# Editing a two-helix interface against a DUF5680 domain-containing protein

The surface that the binder covered on this DUF5680 domain-containing protein ran from a helix near the N-terminus, with its neighbouring strands and loops, to a highly charged loop. The binder was a 92-residue miniprotein. All structures and effects on binding described here came from computer prediction, not from experiment.

Target sequence: MSYKDLPKNVLAHFLNVANKSTYANKDAPKVESSRLKSEDYHFEKDGLIYHDTYFGVRDFIGEEIVYQDEKPSWGANYYGFILDEGIDEKEVYGFLRKALIQEYERSVPVRGPRKFVASDWEYRFSIDGDLVRFVGKEEILFNGKIVYRCFVHGGYIQ

Starting binder: GPRDEDEEDDELIDRLDEEIEEYEEILDELEEAIDDIEEALEYMAPRIKNPSDAERYAELERQLEAVKAAYRAVLDPLNEASVARWLIARRQ

In silico complex, binder last:
Amino acid sequence: MSYKDLPKNVLAHFLNVANKSTYANKDAPKVESSRLKSEDYHFEKDGLIYHDTYFGVRDFIGEEIVYQDEKPSWGANYYGFILDEGIDEKEVYGFLRKALIQEYERSVPVRGPRKFVASDWEYRFSIDGDLVRFVGKEEILFNGKIVYRCFVHGGYIQ
Amino acid sequence: GPRDEDEEDDELIDRLDEEIEEYEEILDELEEAIDDIEEALEYMAPRIKNPSDAERYAELERQLEAVKAAYRAVLDPLNEASVARWLIARRQ
Repeated sequence: MSYKDLPKNVLAHFLNVANKSTYANKDAPKVESSRLKSEDYHFEKDGLIYHDTYFGVRDFIGEEIVYQDEKPSWGANYYGFILDEGIDEKEVYGFLRKALIQEYERSVPVRGPRKFVASDWEYRFSIDGDLVRFVGKEEILFNGKIVYRCFVHGGYIQ
Repeated sequence: GPRDEDEEDDELIDRLDEEIEEYEEILDELEEAIDDIEEALEYMAPRIKNPSDAERYAELERQLEAVKAAYRAVLDPLNEASVARWLIARRQ
């Protein structure tokens, strides 16, 4: 199917800006809940709308949708969790945000870079596919031990 | 009028398509260079045995950062051209 209505590089650029304007920015404001007890982020530019809705803290589930002219055109679902009961989730998510805002050498703005290391922390992301259709997994390691994992999948909506 | 704008838009789209293709070819070359340098660094890291090895490794790291910077410098105008092309096409 043709992607002329929303080319991949236009979408990638928009997602990069949207991600850095929402969750990955610790100071980004949330918007009114769209579903019972949800947390929501919203961003608009050039006739595109990004909306992220999620639930939970140490275990969480959520969905990002990109709308073009109010029509859902791309989306991703994610489910993540902290594996170490003793670790402070604020430290894990603080590091996650640092990873998610890294400038990519390559424009694939689904989660973070393939690898990012800071001190005792390491972020890893692997993806099968691309923005058209993908399955991915991100992990965070602390002192070489996996303490966080998130599964993500999605693609274009026609 | 609107018809004249459509013809000008078509010409601009064609020019932008040429620019986009050129930028994408450059990015493909830069991606290959990044992959080659990263592979070399991965190979060398466990095999550094002396200061000369360490200096060569550091030189490759500097080269990697330079190629990554070049990649980002081409990606910006590619994104600008892509958005412009898309917005013009939607005016039809």

At the outset, Glu31 and Asp35 on the binder's first helix, and Lys68, Tyr71 and Arg72 on its second, met the target's Glu103–Arg106 loop. Further along the second helix, Asn79, Ser82 and Trp86 faced the target's N-terminal region, and Arg90 paired with target Asp69. Each step edited the parent sequence, meaning the strongest design up to that point, and was compared with it.

## 1. Position 20

Valine in place of Ile20 seemed not to matter for predicted binding. Neither side chain at this first-helix position made lasting contact with the target. Binder Glu31 and Tyr71 loosened their hold on the charged loop without evident cost, and the parent sequence stood.

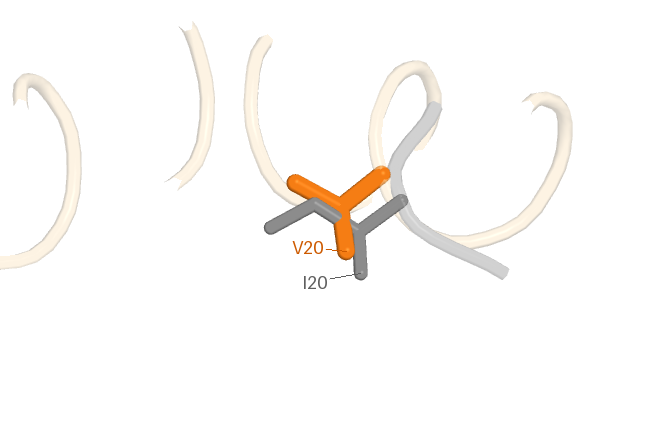
Valine in place of Ile20, with the old side chain gray and the new one orange; target residues, blue in the close-ups, are too distant to appear. Dashes in these pictures mark polar contacts in a single prediction; a bond that most other predictions lack is treated as absent in the text.

## 2. Position 90

Glutamine in place of Arg90 probably left the modelled binder holding the target just as tightly. The salt bridge to target Asp69 gave way to a glancing contact with Gln68, suggesting that this charge pair at the end of the second helix was dispensable. Arg90 stayed.

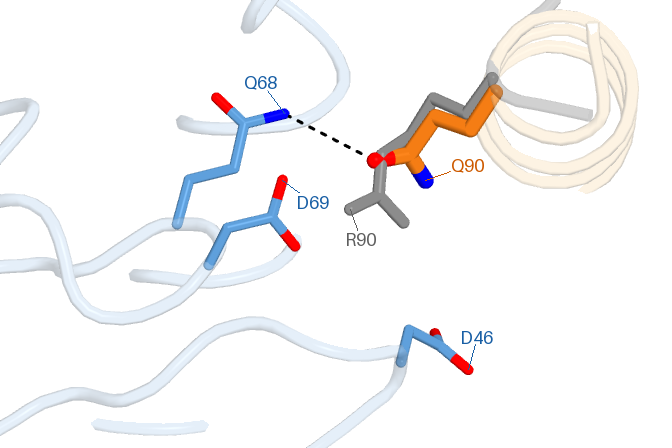
Glutamine in place of Arg90, with target Asp46, Gln68 and Asp69.

## 3. Positions 35 and 68

With tyrosine in place of Asp35 and asparagine in place of Lys68, the predicted outcome was no change. Asp35 had formed a salt bridge with target Arg106, and Lys68 with target Glu105. The tyrosine found no lasting partner and the asparagine only grazed Glu105, so those bridges may have contributed little. Neither edit was kept.

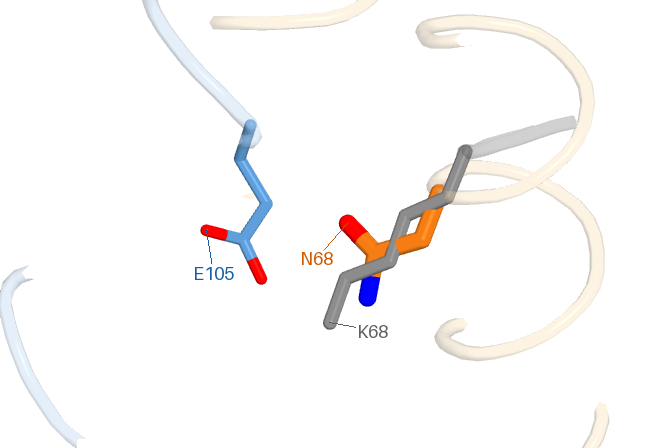
Asparagine in place of Lys68, with target Glu105.

## 4. Position 79

Glycine in place of Asn79 was predicted to be highly beneficial for binding. The asparagine had rested against target His13, which glycine hardly reached. Its second-helix neighbours settled in instead, Ser82 against target Asn9 and Val83 against His13. The polar amide may have suited this spot poorly, hindering the helices from seating together. Gly79 entered the parent sequence.

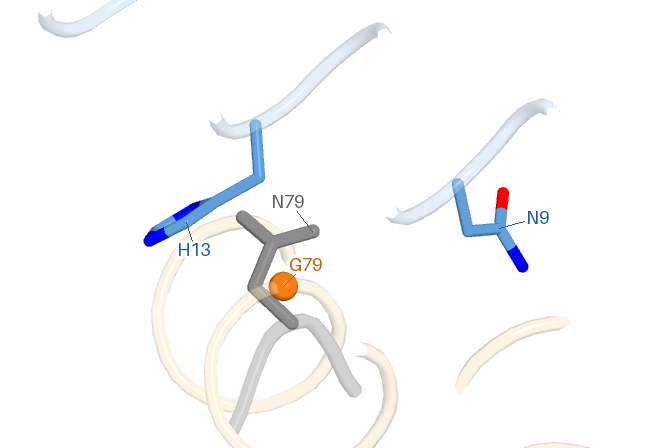
Glycine in place of Asn79, with target Asn9 and His13.

## 5. Position 31

With methionine in place of Glu31, computed affinity was neither raised nor lowered. In this parent sequence the glutamate had no consistent partner, whereas methionine lay along target Glu105 and Arg106, and binder Ile34 also reached Glu105. The added contact brought no evident benefit, and Glu31 remained.

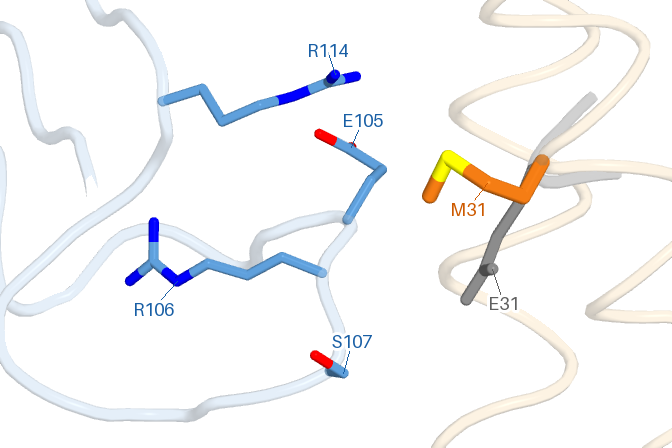
Methionine in place of Glu31, with target Glu105, Arg106, Ser107 and Arg114.

## 6. Position 79

Tryptophan in place of Gly79 appeared to make no difference to predicted binding. Where glycine had skimmed target His13, the indole spread across Asn9, Ala12, His13 and Asn16. Since the smallest and largest residues fared alike, the earlier gain probably came from removing asparagine, not from smallness itself. Gly79 was retained.

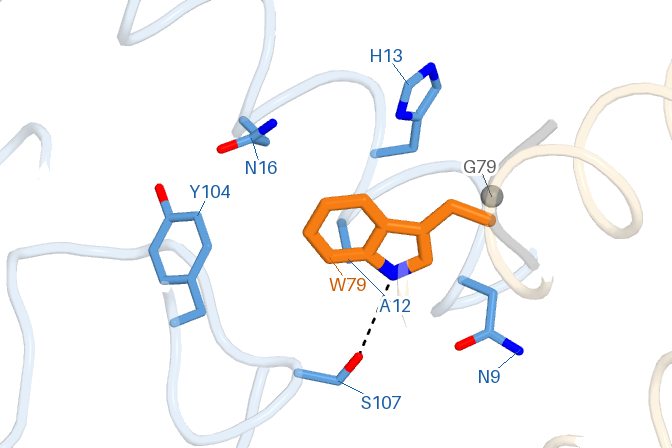
Tryptophan in place of Gly79, with target Asn9, Ala12, His13 and Asn16.

## 7. Positions 24 and 38

Lysine in place of Glu24, with aspartate in place of Glu38, left the expected grip about as tight as before. The hydrogen bond from position 24 to target Asn9 disappeared. Glu38 had bridged to target Arg106 and Arg114, while the shorter aspartate held only Arg114. These first-helix losses seemed tolerable, and the parent sequence was unchanged.

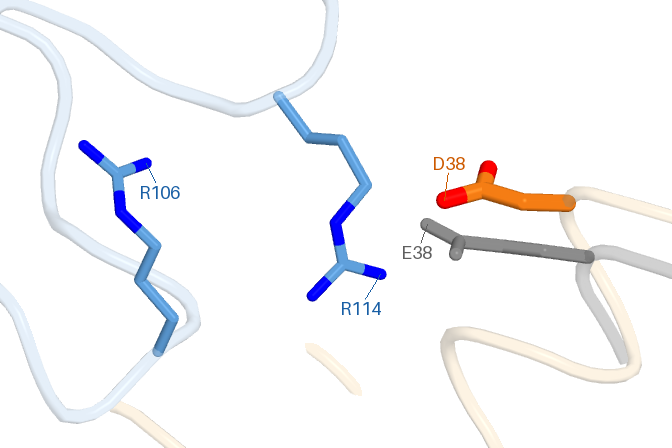
Aspartate in place of Glu38, with target Arg106 and Arg114.

## 8. Positions 31 and 38

For aspartate in place of both Glu31 and Glu38, the computed result was no change in engagement. Asp38 again kept only the bridge to target Arg114, while Asp31 picked up Arg106, which Glu31 had not held. One acid may simply have substituted for another. The pair was set aside.

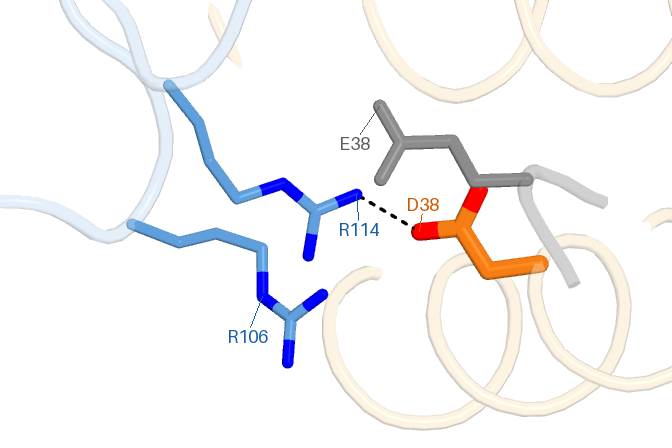
Aspartate in place of Glu38, with target Arg106 and Arg114.

## 9. Position 90

Tyrosine in place of Arg90 was likely, by prediction, to be detrimental to binding. The ring only brushed target Met1, and binder Arg91 took over the bridge to Asp69. Glutamine had shed that bridge harmlessly, so a bulky aromatic may have fitted this polar edge badly. Arg90 was kept.

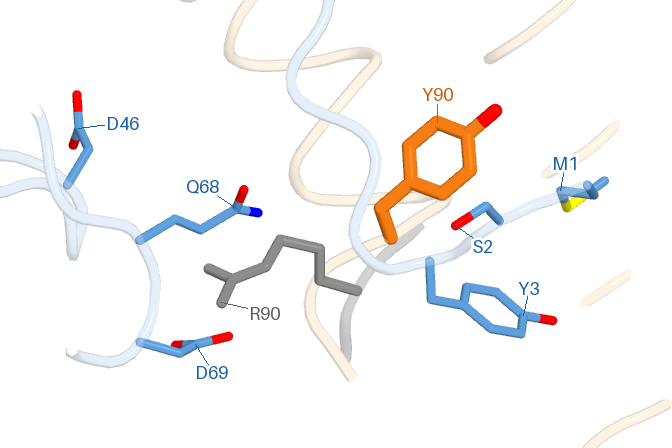
Tyrosine in place of Arg90, with target Met1, Asp46, Gln68 and Asp69.

## 10. Position 38

With tyrosine in place of Glu38, predicted affinity rose. Salt bridges to target Arg106 and Arg114 were exchanged for a hydrogen bond to Glu105 and a ring lying against Arg114, which now paired with binder Glu42. Aromatic rings associate well with arginine, and this may have offered more than either acid had. Tyr38 joined Gly79 in the parent sequence.

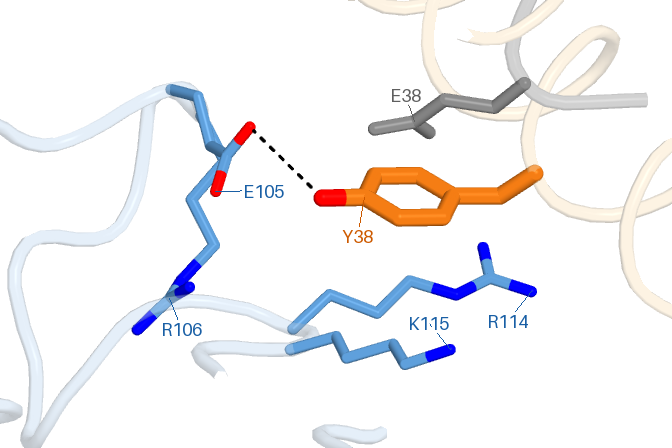
Tyrosine in place of Glu38, with target Glu105, Arg106 and Arg114.

## 11. Position 78

Serine in place of Leu78 seemed to hurt modelled binding. The leucine had leaned from the second helix onto target Asn9, and serine lost that contact. A new hydrogen bond from binder Ser82 to Asn9 apparently could not replace the nonpolar cover. Leu78 stayed.

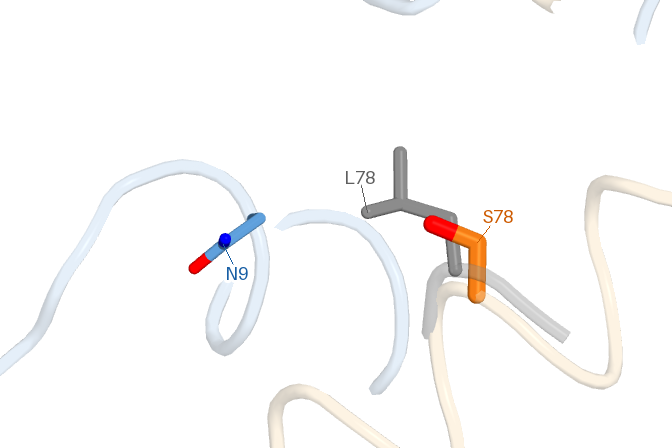
Serine in place of Leu78, with target Asn9.

## 12. Positions 38 and 71

Glutamine in place of Tyr38, with asparagine in place of Tyr71, probably left the modelled binder holding less tightly. Gln38 lost the hydrogen bond to target Glu105 and scarcely met Arg114. Tyr71 had lain against Glu105 and Arg106 and bonded to the loop's backbone, whereas asparagine only skimmed the loop. Losing aromatic surface was a plausible cause, though the blame could not be divided. Both tyrosines remained.

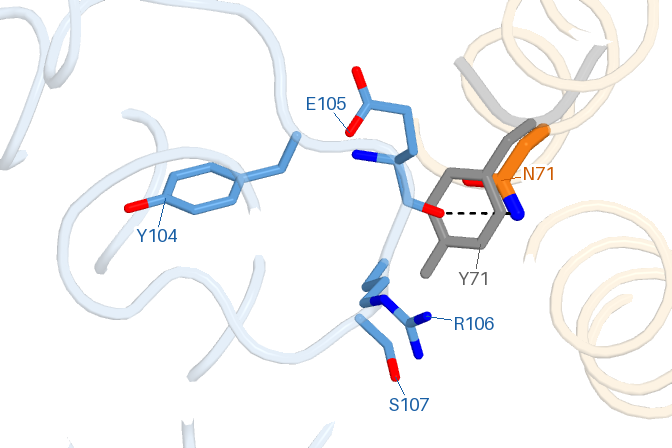
Asparagine in place of Tyr71, with target Tyr104, Glu105, Arg106 and Ser107.

## 13. Positions 31 and 90

The predicted outcome of methionine in place of Glu31 and serine in place of Arg90 was a loss. Glu31 had now been touching target Arg106, and methionine added Glu105. Serine gave up the Asp69 bridge, and binder Tyr71 lost its bond to the Arg106 backbone. Methionine and loss of the bridge had each been harmless in earlier backgrounds, so the cause was unclear. Neither edit was adopted.

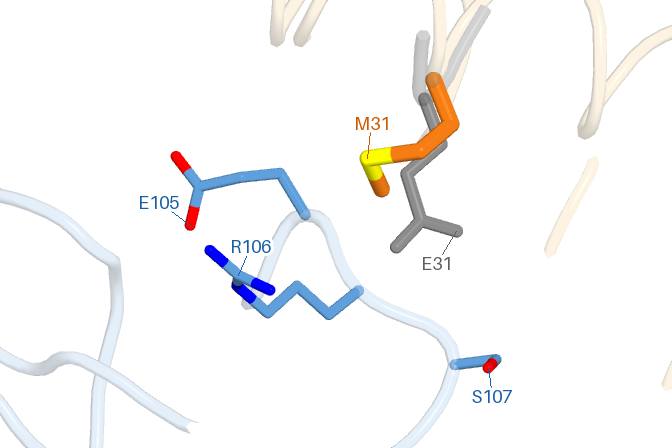
Methionine in place of Glu31, with target Glu105, Arg106 and Ser107.

## 14. Position 34

Asparagine in place of Ile34 was expected to be neutral for binding. Both side chains stayed at the fringe of target Glu105. Binder Tyr38 lost its hydrogen bond and Glu42 its salt bridge, hinting that the ring at 38 mattered more than these polar links. Ile34 was retained.

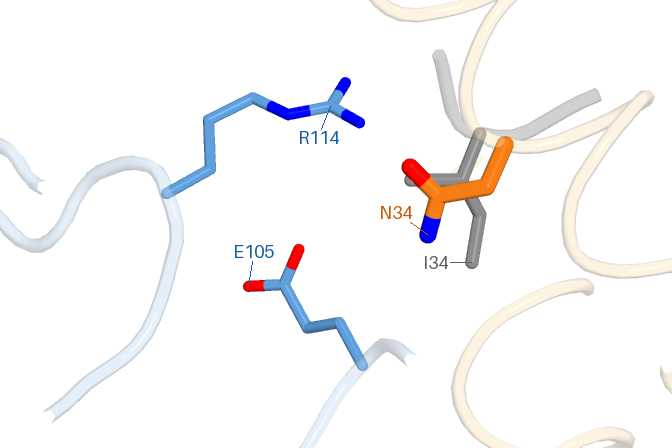
Asparagine in place of Ile34, with target Glu105 and Arg114.

## 15. Positions 42 and 87

With aspartate in place of Glu42 and threonine in place of Leu87, computed affinity held level. The shorter acid still reached target Arg114, and threonine gave up only a faint contact with Asp46. The bridge from binder Arg90 to Asp69 also lapsed. The parent sequence stood.

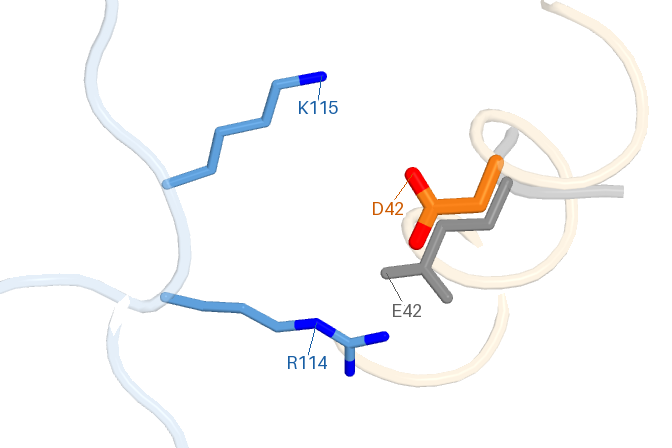
Aspartate in place of Glu42, with target Arg114 and Lys115.

## 16. Position 31

Aspartate in place of Glu31 appeared to harm predicted binding. Glutamate's close contact with target Arg106 became a salt bridge, and binder Asp35 formed one too, but Tyr71 lost its bond to the Arg106 backbone. Aspartate had been tolerated alongside Asp38 in step 8, so the cost may have depended on the surrounding residues. Glu31 stayed.

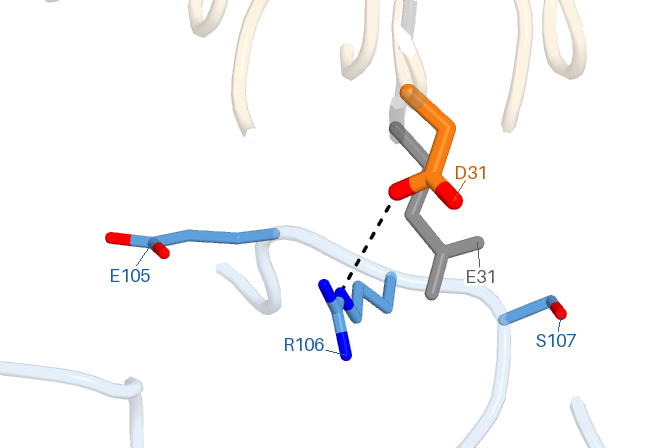
Aspartate in place of Glu31, with target Glu105, Arg106 and Ser107.

## 17. Positions 24 and 83

Arginine in place of Glu24, with alanine in place of Val83, left the expected hold on the target weaker. The hydrogen bond to target Asn9 vanished, alanine drew back from His13, and binder Leu78 slipped off Asn9. Lysine at 24 had been tolerated in step 7, which pointed toward thinner packing on the target helix, though neither edit was tested alone. Both were dropped.

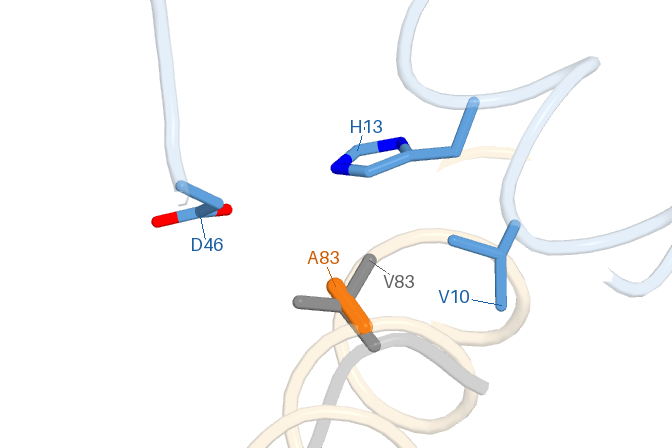
Alanine in place of Val83, with target Val10, His13 and Asp46.

## 18. Positions 71 and 83

For phenylalanine in place of Tyr71 and threonine in place of Val83, the predicted outcome was an improvement. Phenylalanine gave up the backbone bonds to target Arg106 and Ser107 but covered Tyr104 as well as Glu105 and Arg106, while binder Glu31 bonded to Ser107. Threonine, branched like valine, only lightly touched target Val10, His13 and Asp46. The ring may have seated better without its hydroxyl, but neither edit could claim the credit alone. Both were carried forward.

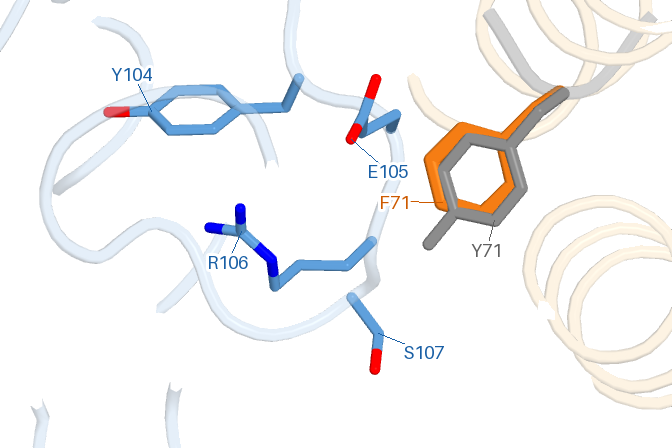
Phenylalanine in place of Tyr71, with target Tyr104, Glu105, Arg106 and Ser107.

## What the predictions favored

The best design combined Tyr38, Phe71, Gly79 and Thr83. Its interface was modelled with confidence, and its predicted binding was far better than that of the starting binder.

Final binder: GPRDEDEEDDELIDRLDEEIEEYEEILDELEEAIDDIYEALEYMAPRIKNPSDAERYAELERQLEAVKAAFRAVLDPLGEASTARWLIARRQ

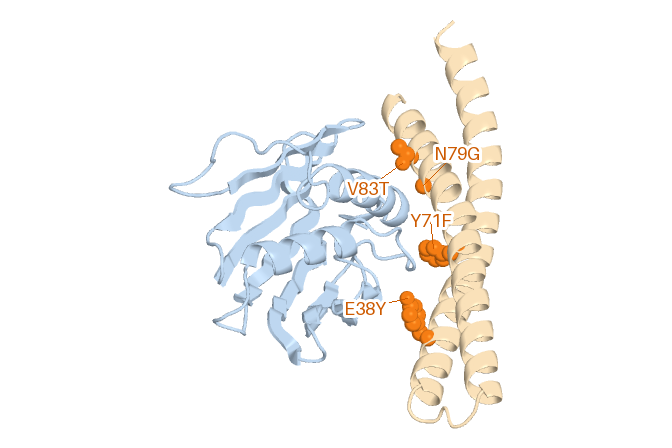
The final complex, with the target pale blue, the binder pale orange and side chains that differ from the start as orange spheres.

On the target's charged loop, the predictions favored aromatic side chains: tyrosine at binder position 38 against Arg114, and a ring at 71 across Tyr104 to Arg106. They also favored keeping glutamate at 31, and cared little about several individual salt bridges.

Along the target helix, they favored leucine at binder position 78 over Asn9, and glycine or tryptophan at 79 near His13. The branched valine and threonine both featured in successful designs at 83. Binder Trp86 lay against target Pro7, Val10, Leu48 and Gln68 in the final model, but was never varied.

The predictions argued against asparagine at 79, serine at 78, tyrosine at 90 and, with Tyr38 present, aspartate at 31. Less certainly, because the edits came in pairs, they disfavored alanine at 83, serine at 90 and amides replacing the rings at 38 and 71.